A binder for this site on a hemerythrin-like domain-containing protein from Betaproteobacteria faces a problem of mixed chemistry. The surface is mostly helical, with long, flexible arginines and lysines lying beside leucines and alanines. Covering the nonpolar groups releases water, but covering a charge is costly unless it gains a partner.

Target sequence: MTISKSASTGTSPRSSKSTRSPPNQGVLTLLKEDHREVKKLFTAYQRLVDLEASTAQRRIAVQQICTLLTVHATVEEELFYPALRTGSEDAKDLLDEAEVEHASVKDLVTQLQDMDPTDFLYNAKVKVLGEYVNHHVKEEESELFPKAKKTELDLDELGIQVKNRKEELMGSGIQ

Starting design, a 69-residue minibinder: QSLAERISRLAKYLSPEQRRQFIRLAGPVAEEYFGEEEFEEEEEEKSPEELLEDFLDILIILMTAILQQ

The two are predicted to dock like this:
Amino acid sequence: MTISKSASTGTSPRSSKSTRSPPNQGVLTLLKEDHREVKKLFTAYQRLVDLEASTAQRRIAVQQICTLLTVHATVEEELFYPALRTGSEDAKDLLDEAEVEHASVKDLVTQLQDMDPTDFLYNAKVKVLGEYVNHHVKEEESELFPKAKKTELDLDELGIQVKNRKEELMGSGIQ
Amino acid sequence: QSLAERISRLAKYLSPEQRRQFIRLAGPVAEEYFGEEEFEEEEEEKSPEELLEDFLDILIILMTAILQQ
């Protein structure tokens, strides 16, 4: 039930290291890469706002933000957070807070996806979303990830599972 | 294949008006990433390669928004 979502052959070593031979990415590295990416998207959005870019141009940037946040939150909730709850009782309160923060982020994402970009609150909602994401990211990287490193979890295997799930959620368009 | 090559190719599709818009958007990003002021603080310093990659990624995001409108 818990792990069967991965590449389906969890016990087989699959030779994943030998086929691609990239450095181990680990789940924490993958999640930090998402954090870095979303920060770049918010930066780009703010530049579009500052120079009065069209609503269509701003909507394109917001769509990228919303897609990344939705996929990122999904893999954390399906794979990373449950594994960490099992591996560290010490992380329970932080994980509970993270779930509530995810709900707030998802609510703003839903609102933005349903809004017309000409709404006078559109830019403000993107700004508040960025503030919520920044707060959530700082807490994860400064408090939650260090606890994950102290567990006996196989962070490399979890990273493989997260990467595969992200590809499924994004469809075949990942390059 | 490289980010710089992708940017160069995308830039060829910009109309003159879109090119002016892109240049106005890119300037402040360049100042943020390569400006005279140091960032400061405990934020871990990015390598020059990482800094360049992030900058180029933002430029691609901006061009995509301009071209896809």

Every structure and outcome here is a computational prediction, untested by experiment. Mutations always refer to the binder, whose second and third helices face the target.

Trial 1 is Q21L/I61Y/I66V. Binder Q21 hydrogen-bonds to target Q57, I61 rests against target K40, L41 and A44, and I66 grazes target Q57. The variant is predicted to bind far worse, and no reliable pose emerges. Tyrosine may be too bulky for the space around I61, though the lost hydrogen bond could also matter.

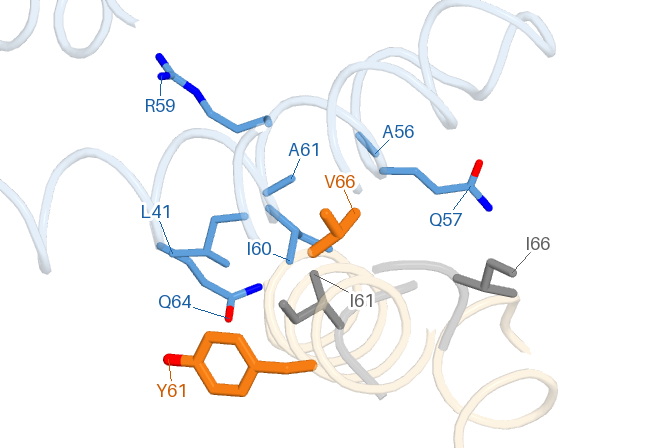
I61Y/I66V overlaid on the earlier pose near target L41, Q57 and I60, with old side chains gray, new ones orange and target residues blue. Each close-up shows one of several predicted models, with close polar atoms joined by dashes; some don't hold up in repeat predictions, and the text doesn't count them.

Trial 2 makes R24T/L25R/E32I/E43Q. Binder L25 lies against target R47, L48 and L51, E32 forms a salt bridge with target R47, and R24 and E43 brush target L51 and K39, respectively. Predicted affinity decreases sharply, leaving no trustworthy pose. Plausibly, placing an arginine beside target R47 while removing its acidic partner is costly.

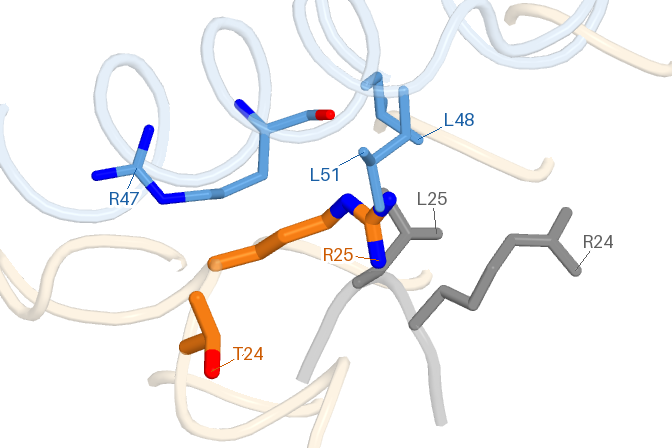
L25R/R24T overlaid on the earlier pose, with target R47, L48 and L51.

Trial 3, E32Q/I61F, alters the same salt-bridging glutamate and the isoleucine over target K40, L41 and A44. It is predicted to bind much worse, and its placement is uncertain. Both aromatics tried at binder position 61 accompany losses, suggesting limited room, but neither is tested alone.

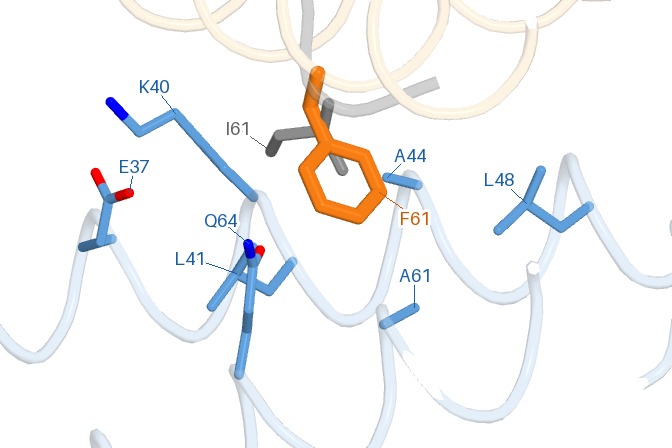
I61F with target K40, L41 and A44.

In trial 4, V29D/D54W, binder V29 starts against target R47, while D54 makes salt bridges to target R36 and K40. Predicted affinity falls steeply, with no dependable pose. Tryptophan cannot replace those charge pairs, which may outweigh anything the new aspartate offers.

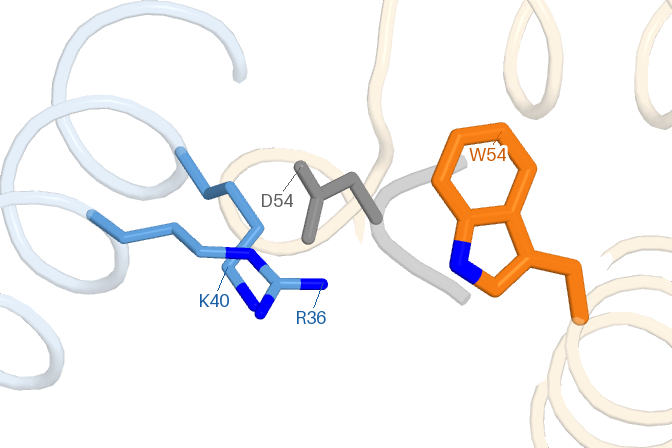
D54W overlaid on the earlier pose, with target R36 and K40.

Trial 5 tests P28K/I58Q. Binder P28 contacts target R47, and I58 sits on target K40, T43 and A44. This design is predicted to bind far worse and cannot be placed reliably. Lysine may repel the arginine, and glutamine may be too polar for the spot isoleucine covers.

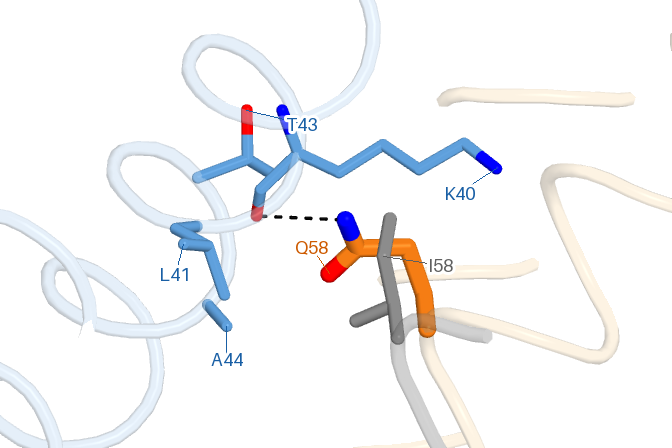
I58Q with target K40, L41, T43 and A44.

Trial 6, L25A/V29K, changes the leucine against target R47, L48 and L51 and the valine against target R47. A large decrease in predicted affinity follows, without a credible pose. Shortening the leucine probably sacrifices nonpolar contact, while lysine brings a like charge toward the arginine.

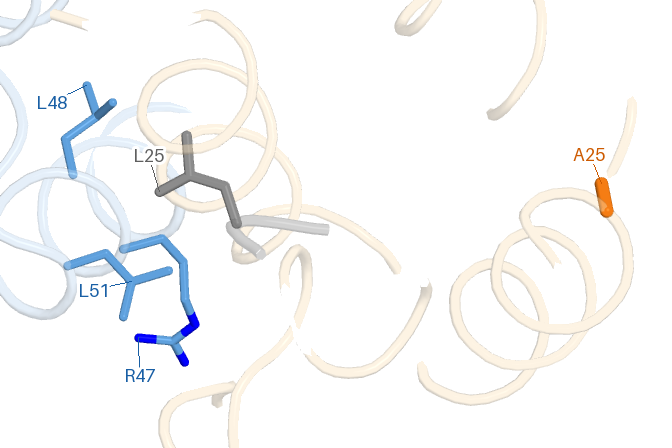
L25A overlaid on the earlier pose, with target R47, L48 and L51.

Trial 7 introduces R24Q/E53D. Binder R24 skims target L51, and E53 forms a salt bridge with target R36. The variant is predicted to bind better and becomes the current lead. Binder Q24 and D53 only graze those same partners, and A65 loses its packing against target I60. These contacts do not explain the gain, though removing a positive charge near a basic surface might help.

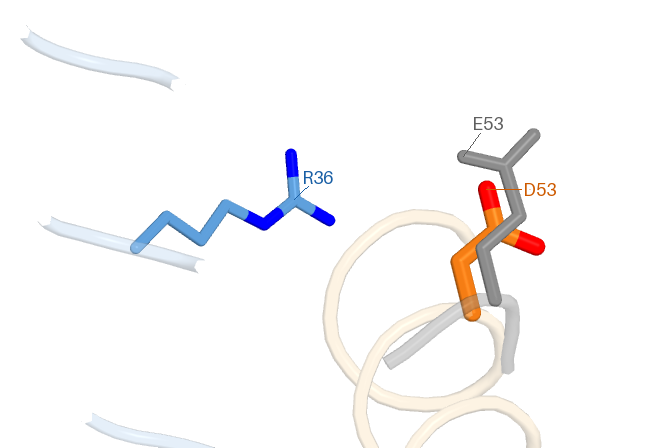
E53D with target R36.

Trial 8 is Q21E/Q24E/D54G/A65V. Binder Q21 hydrogen-bonds to target Q57, Q24 brushes target L51, D54 pairs with target R36 and K40, and A65 lightly touches target L48, Q57 and I60. Predicted affinity decreases greatly, and the pose is unresolved. D54G is a likely contributor, since glycine removes the salt bridges and tends to destabilize helices.

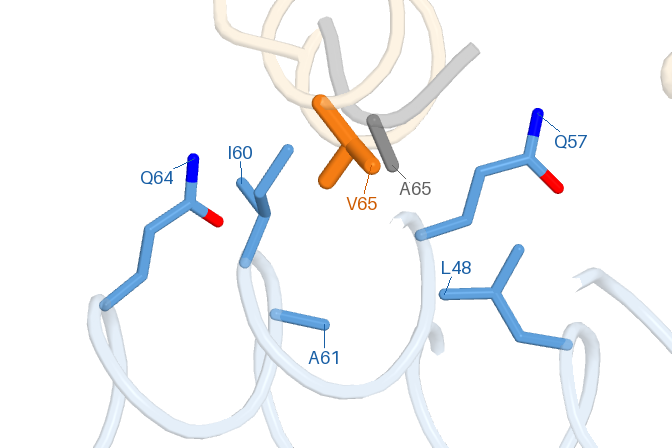
A65V with target L48, Q57 and I60.

Trial 9 brings P28L/V29Q/D57S. Binder P28 now only grazes target R47, while V29 leans on it. Binder D57 makes a salt bridge with target K40 but lies near the like-charged target E37. Predicted affinity increases, making this the current lead. Binder L28 reaches target R47, D50 and L51, Q29 hydrogen-bonds to target R47, and S57 hydrogen-bonds to target K40. Binder L62 also gains contact with target R47, although E32 loses its salt bridge there. Broader packing and relief of the acidic repulsion could both contribute.

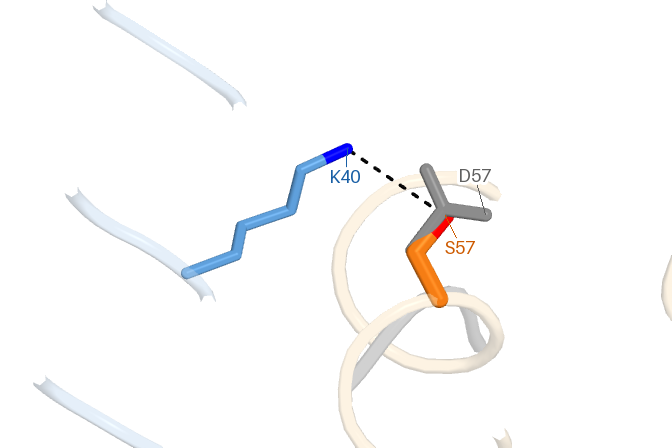
D57S with target K40.

Trial 10 tries I61V/A65T/Q69W. Binder I61 covers target K40, L41 and A44, A65 meets target Q57, and Q69 now hydrogen-bonds to target S54 and Q57. The design is predicted to bind far worse, with no convincing pose. Valine may underfill the isoleucine's space, and tryptophan cannot reproduce glutamine's hydrogen bonding.

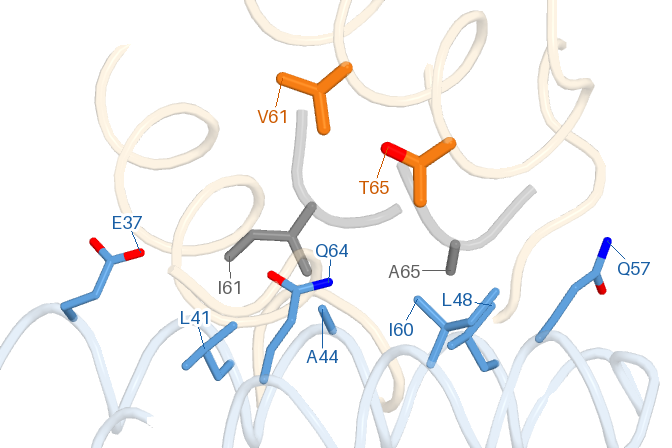
I61V/A65T overlaid on the earlier pose, with target L41, A44, Q57 and I60.

Trial 11, E31R/E44S, changes two binder glutamates that have no persistent contact with the target. Predicted affinity drops sharply, and no reliable pose remains. Direct contacts offer no explanation.

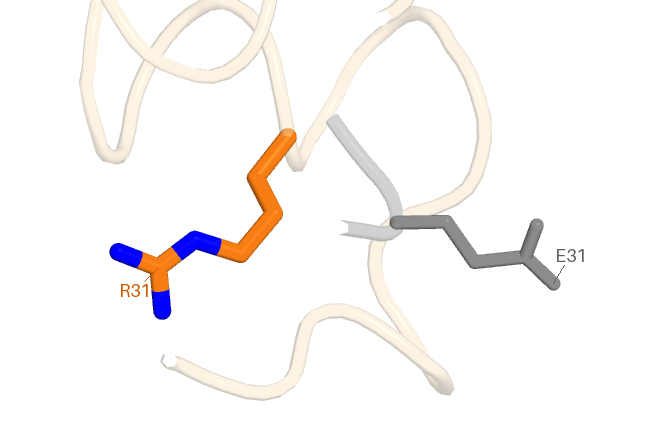
E31R overlaid on the earlier pose, with no target residue close enough to draw.

In trial 12, Q29N/I66T/Q69N, binder Q29 hydrogen-bonds to target R47, I66 brushes target Q57, and Q69 hydrogen-bonds to target S54 and Q57. The result is predicted to bind much worse, and its position is uncertain. Asparagine keeps the amide but is one carbon shorter, so it may not reach these partners.

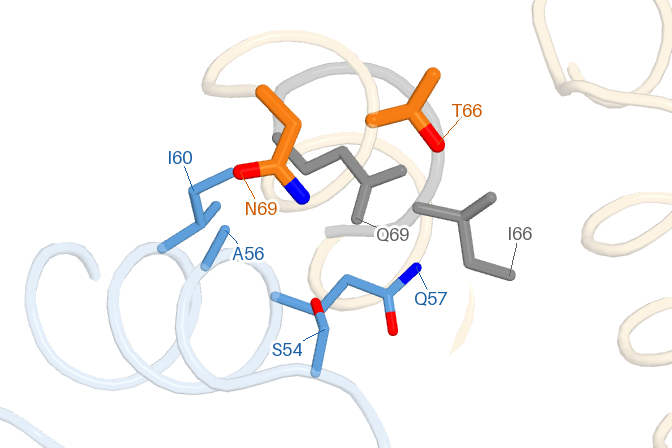
Q69N/I66T overlaid on the earlier pose, with target S54, A56, Q57 and I60.

Trial 13 combines K12A/Q21F/E31R/A65I. Binder K12 and E31 make no lasting target contact, while Q21 hydrogen-bonds to target Q57 and A65 rests against it. This variant is predicted to bind better and takes over as the current lead. Binder F21 lies on target L51 and A53, and I65 spans target L48, Q57, I60 and A61. Binder A12 and R31 remain uninvolved, and D54 loses its salt bridge to target K40. Added nonpolar contact is the likely benefit, though no single mutation can be credited. E31R, also present in trial 11, is evidently tolerable in this company.

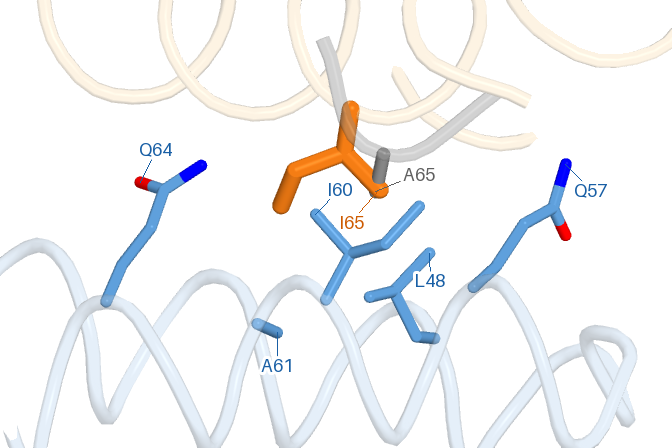
A65I with target L48, Q57, I60 and A61.

Trial 14 makes F21M/D53E/D54N/Q69A. Binder F21 covers target L51 and A53, D53 grazes target R36, D54 pairs with that arginine, and Q69 hydrogen-bonds to target S54 and Q57. Predicted affinity decreases substantially. The pose shifts: binder M21 and E53 have no stable contacts, N54 hydrogen-bonds to target K40, A69 just reaches target I60, and L28 leaves target R47 and D50. Weakening both ends of the interface probably lets the binder slide.

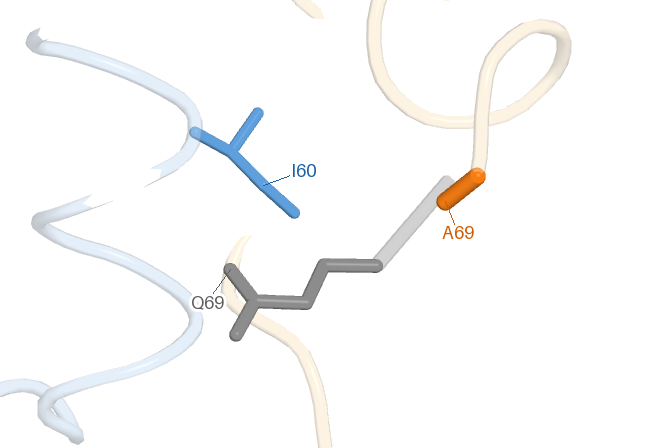
Q69A with target I60, the old binder overlaid on the new pose.

Trial 15 is F21Q/Q24R/K46E/D53E. Binder F21 sits on target L51 and A53, Q24 brushes target L51, K46 lies near the like-charged target K39, and D53 skims target R36. It is predicted to bind worse. Binder Q21 regains its hydrogen bond to target Q57 and R24 rests on target L51, while E46 and E53 make no lasting contact. Salt bridges return from binder E32 to target R47 and from binder D54 to target K40. These polar gains apparently fall short, perhaps because the phenylalanine's packing is worth more.

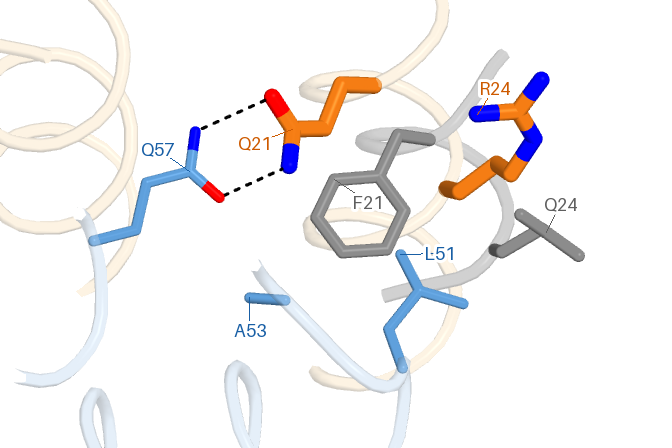
F21Q/Q24R with target L51, A53 and Q57.

Trial 16, G27R/E42P, alters a helix glycine and a loop glutamate of the binder, neither in regular contact with the target. Predicted affinity is far lower, with no dependable pose. The contacts do not account for this, although proline could restrict the loop's shape.

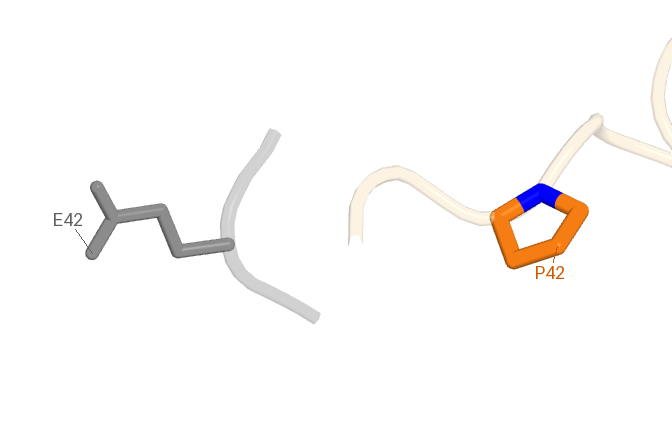
E42P overlaid on the earlier pose, with no target residue close enough to draw.

Trial 17 tests I66S/Q69F. Binder I66 grazes target Q57, and Q69 hydrogen-bonds to target S54 and Q57. The variant is predicted to bind far worse. Binder S66 still grazes target Q57, while F69 lies against target A56, Q57 and I60. Binder F21 gains contact with target Q57 and D54 recovers its salt bridge to target K40, but I65 loses target I60. The ring's packing may not repay the lost hydrogen bonds, though the serine could share responsibility.

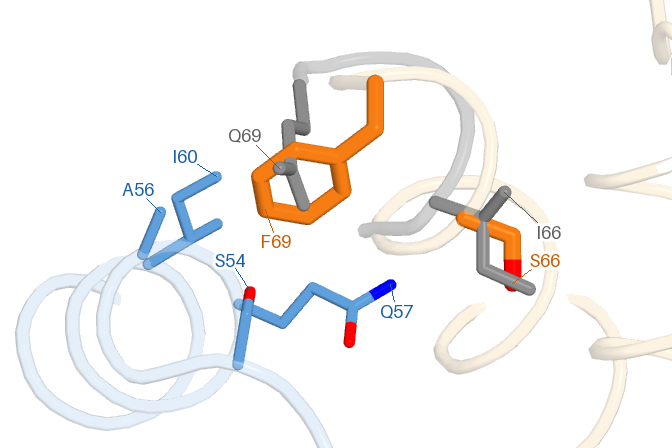
Q69F/I66S with target S54, A56, Q57 and I60.

The best design overall comes from trial 13 and carries K12A/Q21F/R24Q/P28L/V29Q/E31R/E53D/D57S/A65I. It is predicted to bind far better than the start, with a confidently modelled interface.

Final sequence: QSLAERISRLAAYLSPEQRRFFIQLAGLQAREYFGEEEFEEEEEEKSPEELLDDFLSILIILMTIILQQ

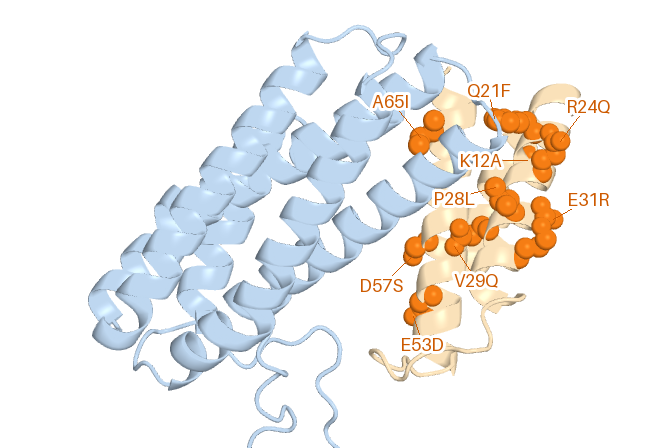
The final complex, with the target pale blue, the binder pale orange and side chains that differ from the start as orange spheres.

For this target, the predictions favor a nonpolar center with well-placed polar partners around it, although every trial changes several residues and so leaves individual roles uncertain. Binder L25, I58, I61 and L62 cover the stretch from target K40 to L51, where medium-sized aliphatic side chains appear to fit. Binder F21 and L28 extend that cover around target L51, and I65 carries it toward target I60.

At the margins, the favored binder residues are an acidic D54 for target R36, a small neutral S57 for target K40, and glutamines at 29 and 69 that reach target R47 and target S54 and Q57, respectively. The predictions discourage aromatics or a smaller side chain at binder position 61, shrinking L25, making I58 polar, placing positive charges against target R47, and replacing D54 or Q69. Additional salt bridges alone do not ensure higher predicted affinity.